Researcher: How does a minibinder grip a helical face where small alanines and threonines lie among charged side chains? The target is a PepSY domain-containing protein from Alphaproteobacteria.

Target sequence: MRTLFAAAVVAALTLTAAPQAFASGVTLTPETEAAIRTKLTAEGYDVSKIKTEDGLYEAYVRTKDGKKQELFLDQTLTVVRTKTQN

Starting binder: GREAREVLEALARALEALTRDPDDVRRRLRRRFADSGNDGAAESLQRNLPEVIRGFRLIYRRLQRSPGDVPPAVLDAAAEALELVEVRARAQ

A model of the two together, with the target as the first chain:
Amino acid sequence: MRTLFAAAVVAALTLTAAPQAFASGVTLTPETEAAIRTKLTAEGYDVSKIKTEDGLYEAYVRTKDGKKQELFLDQTLTVVRTKTQN
Amino acid sequence: GREAREVLEALARALEALTRDPDDVRRRLRRRFADSGNDGAAESLQRNLPEVIRGFRLIYRRLQRSPGDVPPAVLDAAAEALELVEVRARAQ
């Protein structure tokens, strides 16, 4: 199941059904930045930059095929939105 | 989620192996890539190993000092990456 990269791209539309009242935003610490970088590297990305944007983490990555993407992650480090650069 | 002590112990073992013989770890990752055919994760980990080691050290030190302050998501991310690096951390 962990090799379903194409299926993960579509999941962004389904995150609104479960209310999660535990988070009030995200904070970028060295430990959390390291965790995001490590997680995305383990998923096959090259990570160039991580920042926060609109209450989410935003990672600038490159796929194995050289495609540039912006991944938005919530406080659980789950990718909730993907934006592909042309 | 993973338990903090389990992740701490796995991090300690991985950091020792990576420090002692990083070429051996790179070789094991390369074999995992070959065995799975198209596992880009192993290739990316091999290519970015210095950054991964630095990340493991940061998380390890935080777990040593303040395990309760490490979010479960951080533990899970580290554990997943550790499974790829330590492919053969099993006892006979």

Modeller: It has to cover a shallow surface while accommodating the charges around it. The binder sets its third and fourth helices against the target helix running from Pro30 to Glu43. All structures and binding changes here are predictions, not measurements.

Researcher: With the starting design as the reference, what does A78F do?

Modeller: The modelled interface deteriorates sharply, and no reliable bound arrangement emerges. Binder Ala78, in helix 4, has no steady target contact, so lost contacts cannot explain this. A bulky ring may disturb the binder's own packing.

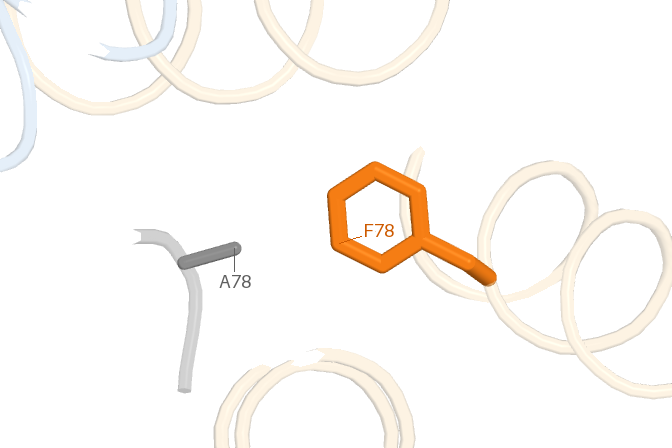
A78F overlaid on the reference pose, with no target residue near enough to draw; close-ups show old side chains in gray, new ones in orange and target residues in blue. In every panel, a dashed line is a polar contact in that particular model; the text follows the consensus of the predictions, so the two can differ.

Researcher: And its neighbour, A77V?

Modeller: The modelled interface holds about level. Binder Ala77 rests on target Ala35, and valine also reaches Lys39. Elsewhere the binder gains contact with target Glu31 and Thr32, but its Leu84 leaves target Ala42. These shifts may cancel, and the reference stays.

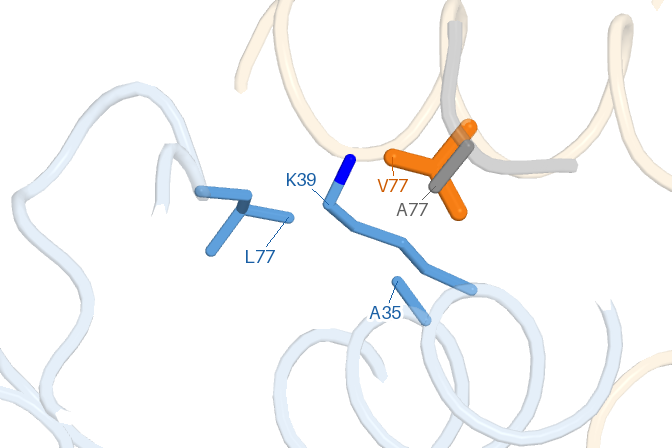
A77V with target Ala35, Lys39 and Leu77.

Researcher: What about E51D, in helix 3?

Modeller: It leaves the modelled interface essentially unchanged. Binder Glu51 only grazes target Arg37. The shorter aspartate keeps the negative charge and lies against that arginine, but forms no salt bridge. It is not adopted.

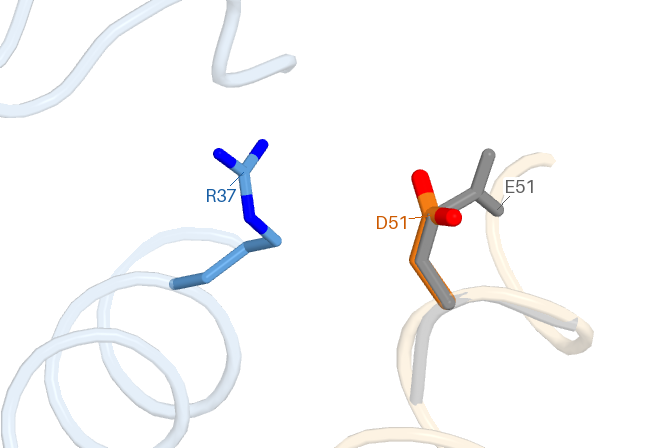
E51D beside target Arg37.

Researcher: How does R47H/R62P/A77L/E80W fare?

Modeller: There is a large deterioration in the modelled interface, with no dependable pose. The variant removes the arginines that form salt bridges with target Asp46 and Glu31, puts proline into helix 3 and adds bulk to helix 4. Any of these could be responsible.

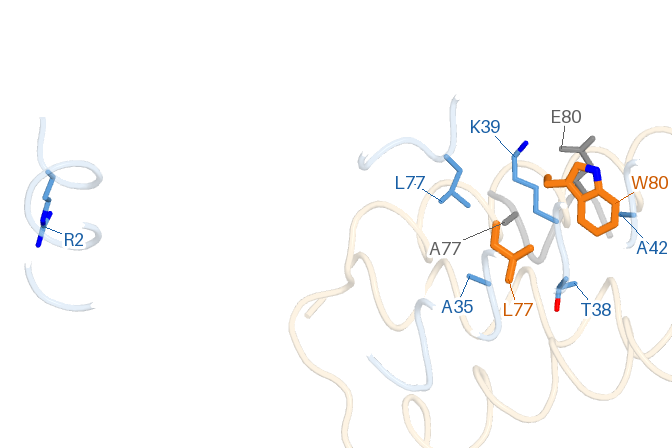
A77L/E80W with target Ala35, Thr38, Lys39 and Ala42.

Researcher: What comes of A41R/G55D?

Modeller: The modelled interface improves, and this becomes the reference. Both sit in helix 3. Binder Ala41 touches target Glu43, whereas arginine also lies against Ala42 and hydrogen-bonds to its backbone. That plausibly suits the end of a helix, where carbonyls lack partners.

Binder Gly55 hardly meets target Ala34. Aspartate packs against it, forms a salt bridge with Arg37 and hydrogen-bonds to Thr38. Both replacements look useful, but their contributions cannot be separated.

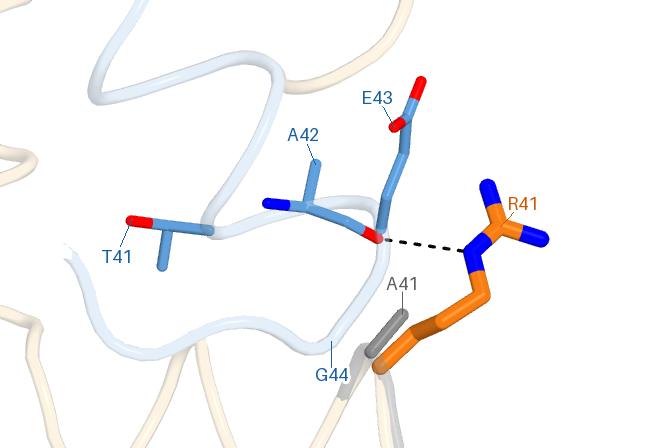
A41R with target Thr41, Ala42, Glu43 and Gly44.

Researcher: And L45I/R47Y/A73P/A77Y?

Modeller: The modelled interface deteriorates severely, leaving the placement uncertain. In the reference, binder Leu45 covers target Thr41 and Ala42, and binder Arg47 pairs with target Asp46. Tyrosine cannot keep that charge pairing. In helix 4, proline and tyrosine may fit poorly where alanines sit close to the target, though no single cause is isolated.

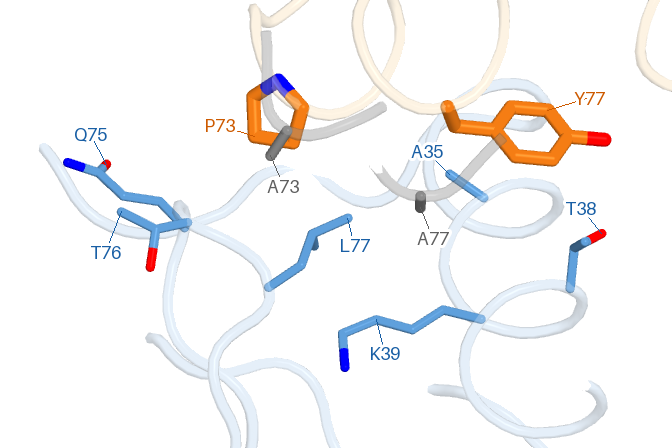
A77Y/A73P with target Ala35, Lys39, Thr76 and Leu77.

Researcher: What does L58I change?

Modeller: It improves the modelled interface and joins the reference. In helix 3, binder Leu58 touches target Ala34, while isoleucine also reaches Pro30 and Glu31. The two side chains are isomers, so the gain probably comes from shape, with branching nearer the backbone suiting the start of the target helix.

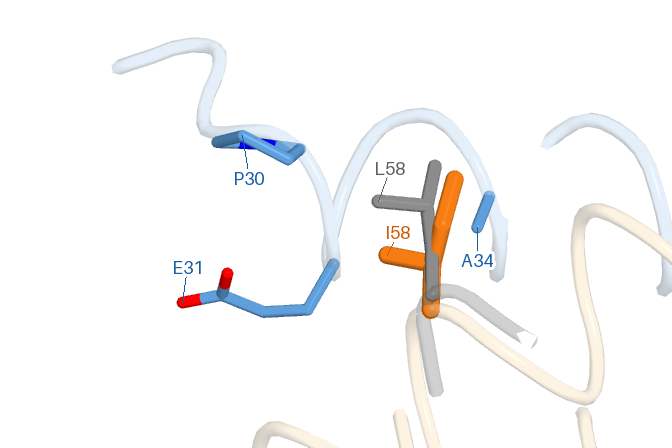
L58I with target Pro30, Glu31 and Ala34.

Researcher: How about E3Y/V74I/A81Q/L84V?

Modeller: With these the modelled interface improves, and all four are carried forward. In helix 4, binder Ile74 keeps valine's contact with target Ala35 and adds Glu31. Binder Gln81 settles against target Thr38 and Ala42, which alanine only brushes, and binder Val84 stays on Ala42. Position 3, in helix 1, has no steady target contact before or after.

Binder Glu80 now packs against target Ala42 and Glu43, while binder Leu45 loosens from Thr41 and Ala42, and binder Arg54 nears the like-charged target Arg37. Fuller coverage by helix 4 may outweigh those costs, but the credit belongs to the group.

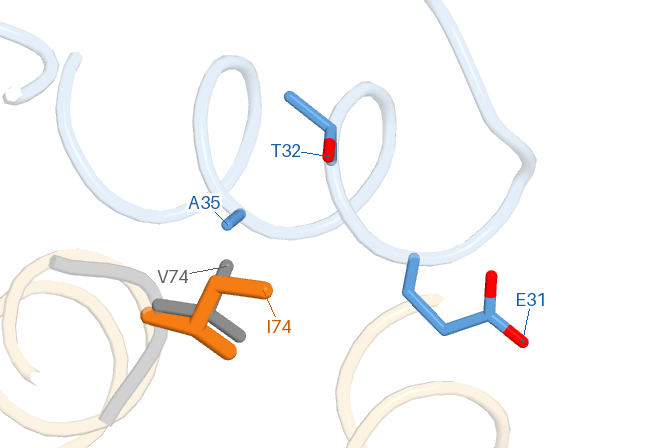
V74I with target Glu31, Thr32 and Ala35.

Researcher: What happens with N48R/I59L/E80P/V84E?

Modeller: A steep deterioration of the modelled interface follows, without a credible pose. Binder Asn48 hydrogen-bonds to target Asp46, binder Ile59 covers target Ala34 and Ala35, and binder Glu80 now has a salt bridge to target Lys39. All are replaced at once. Proline may also distort helix 4, and Glu84 puts charge where valine meets target Ala42.

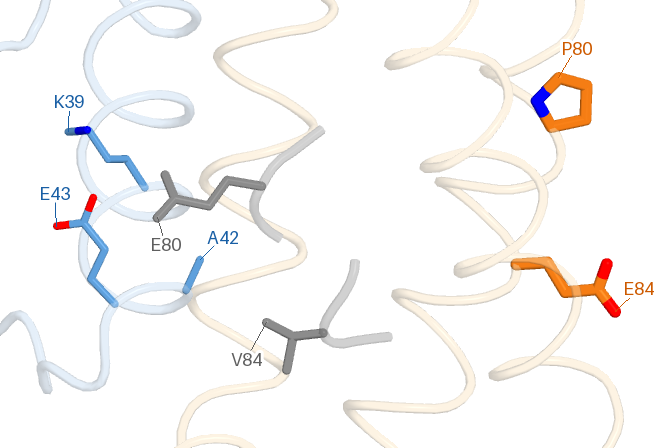
E80P/V84E overlaid on the reference pose, with target Lys39, Ala42 and Glu43.

Researcher: And R54Y/I74L/A78L/E80R?

Modeller: The modelled interface deteriorates greatly, and the pose is unresolved. Removing binder Arg54 could ease repulsion from target Arg37, but Arg80 brings a positive charge toward target Lys39. The variant also reshapes binder Ile74 and enlarges Ala78, which now skims target Thr38, so crowding is another possibility.

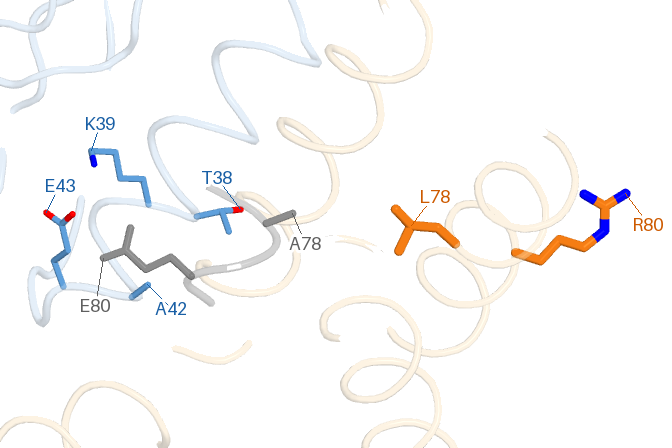
E80R/A78L overlaid on the reference pose, with target Thr38, Lys39, Ala42 and Glu43.

Researcher: What of I59V/A73D/A78I/E80Q?

Modeller: For this variant the modelled interface deteriorates heavily, with no trustworthy docking. Valine offers less surface to target Ala34 and Ala35, aspartate brings charge against target Thr76 and Leu77, and glutamine cannot form the Lys39 salt bridge. Binder Ala78 also grows, which alone might suffice, judging by A78F.

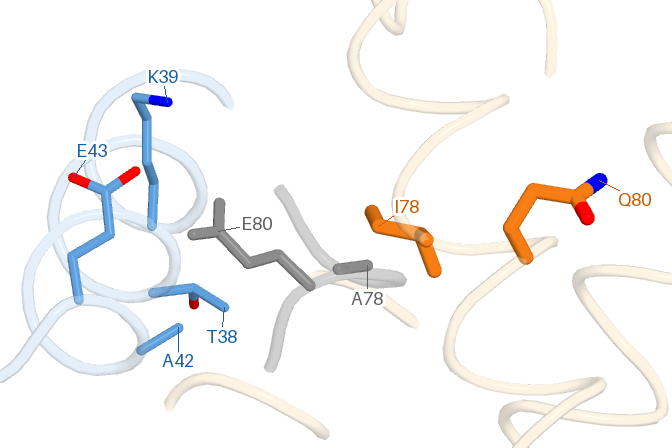
E80Q/A78I overlaid on the reference pose, with target Thr38, Lys39, Ala42 and Glu43.

Researcher: What does R41Q/R62N do?

Modeller: It makes the modelled interface deteriorate drastically, and no firm pose remains. Binder Arg41 meets target Ala42 and Glu43, while binder Arg62 lies against target Glu31. Shorter, neutral amides probably give up reach and attraction at both acidic ends of the target helix.

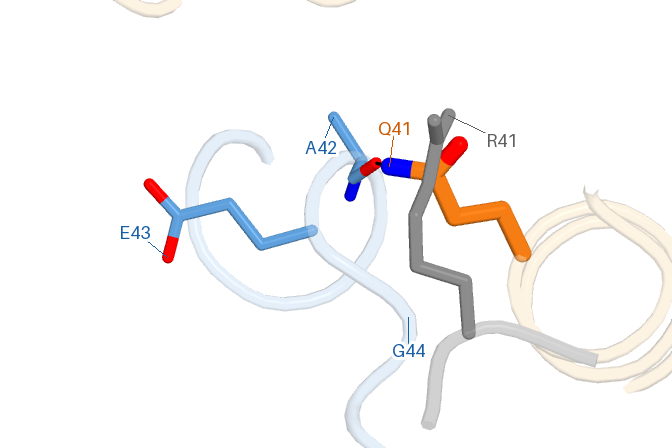
R41Q with target Ala42, Glu43 and Gly44.

Researcher: And L45A/D55W?

Modeller: The modelled interface suffers a major deterioration, with no convincing placement. Binder Leu45 by now makes only glancing contact with target Thr41, though it may support the fold. Tryptophan at 55 removes the salt bridge to target Arg37 and may crowd Ala34. Either replacement could matter.

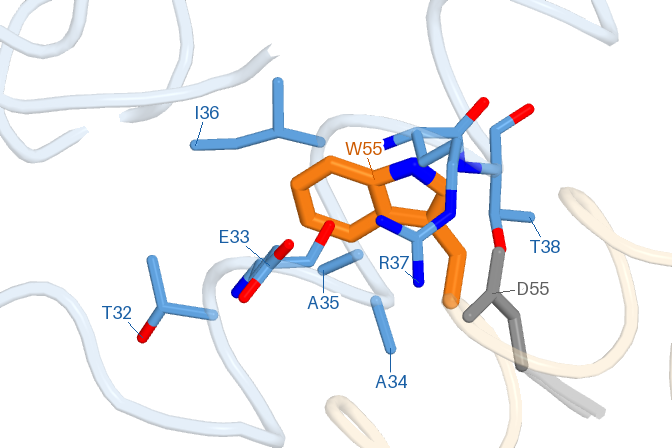
D55W overlaid on the reference pose, with target Ala34, Arg37 and Thr38.

Researcher: How does A73T compare?

Modeller: The modelled interface is much the same. Like alanine, threonine at this helix 4 position rests on the target's loop residues Thr76 and Leu77. There seems to be room for a slightly larger group, but the reference keeps alanine.

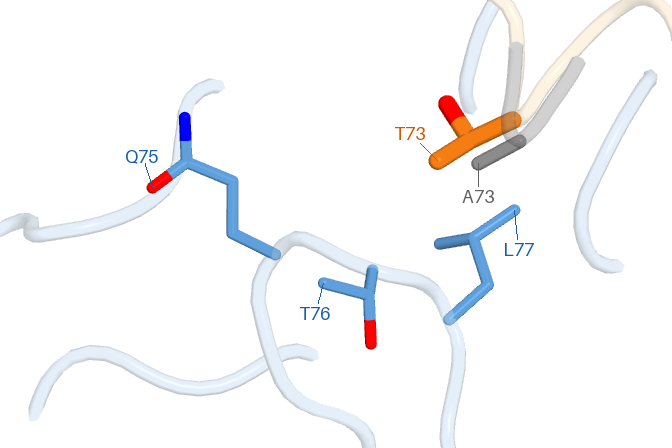
A73T with target Gln75, Thr76 and Leu77.

Researcher: What about D39K/R54A/A78P/E80R?

Modeller: Here the modelled interface deteriorates badly, and the binder finds no assured position. Its loop residue Asp39 lightly touches target Lys64, and its Glu80 pairs with target Lys39, so both charge reversals could repel. Proline at 78 may disrupt helix 4. Any relief from removing binder Arg54 near target Arg37 is hidden.

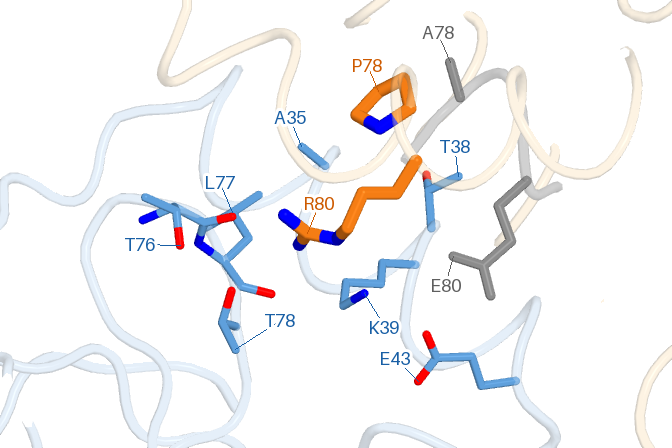
E80R/A78P overlaid on the reference pose, with target Thr38, Lys39 and Glu43.

Researcher: And S44D/D55K?

Modeller: The modelled interface deteriorates profoundly, with no well-defined pose. Binder Ser44 hydrogen-bonds to the backbone of target Thr41 and Tyr45, and aspartate lacks its donor hydroxyl. Lysine at 55 would face target Arg37 with a like charge. Both are plausible causes.

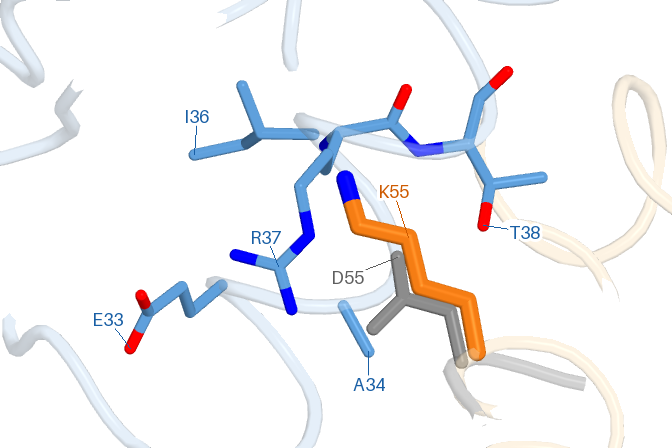
S44D/D55K is represented by D55K, overlaid on the reference pose with target Ala34, Arg37 and Thr38.

Researcher: Which design is best overall?

Modeller: The one carrying E3Y/A41R/G55D/L58I/V74I/A81Q/L84V. Its modelled interface is confidently placed and greatly improved over the start.

Final binder: GRYAREVLEALARALEALTRDPDDVRRRLRRRFADSGNDGRAESLQRNLPEVIRDFRIIYRRLQRSPGDVPPAILDAAAEQLEVVEVRARAQ

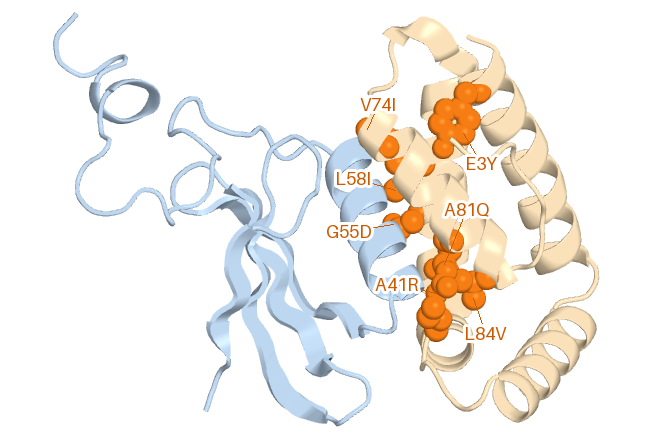
The final complex, with the target pale blue, the binder pale orange and side chains that differ from the start as orange spheres.

Researcher: So what does this target want from a binder?

Modeller: The predictions favor branched nonpolar side chains at binder positions 58, 59 and 74 over target Glu31, Ala34 and Ala35, with Gln81 and Val84 covering target Ala42. Only Ile58's benefit is shown alone.

Around that patch, they favor complementary polar groups: binder Asp55 for target Arg37, Glu80 for Lys39, Arg47 and Asn48 for Asp46, and Arg62 beside Glu31. Binder Arg41 and Ser44 supply hydrogen bonds to the target backbone.

They also favor small residues at binder positions 73, 77 and 78, with threonine tolerated at 73 and valine at 77. Bulk at 78, helical prolines and charge reversals at 55 or 80 look best avoided, although only A78F is implicated on its own.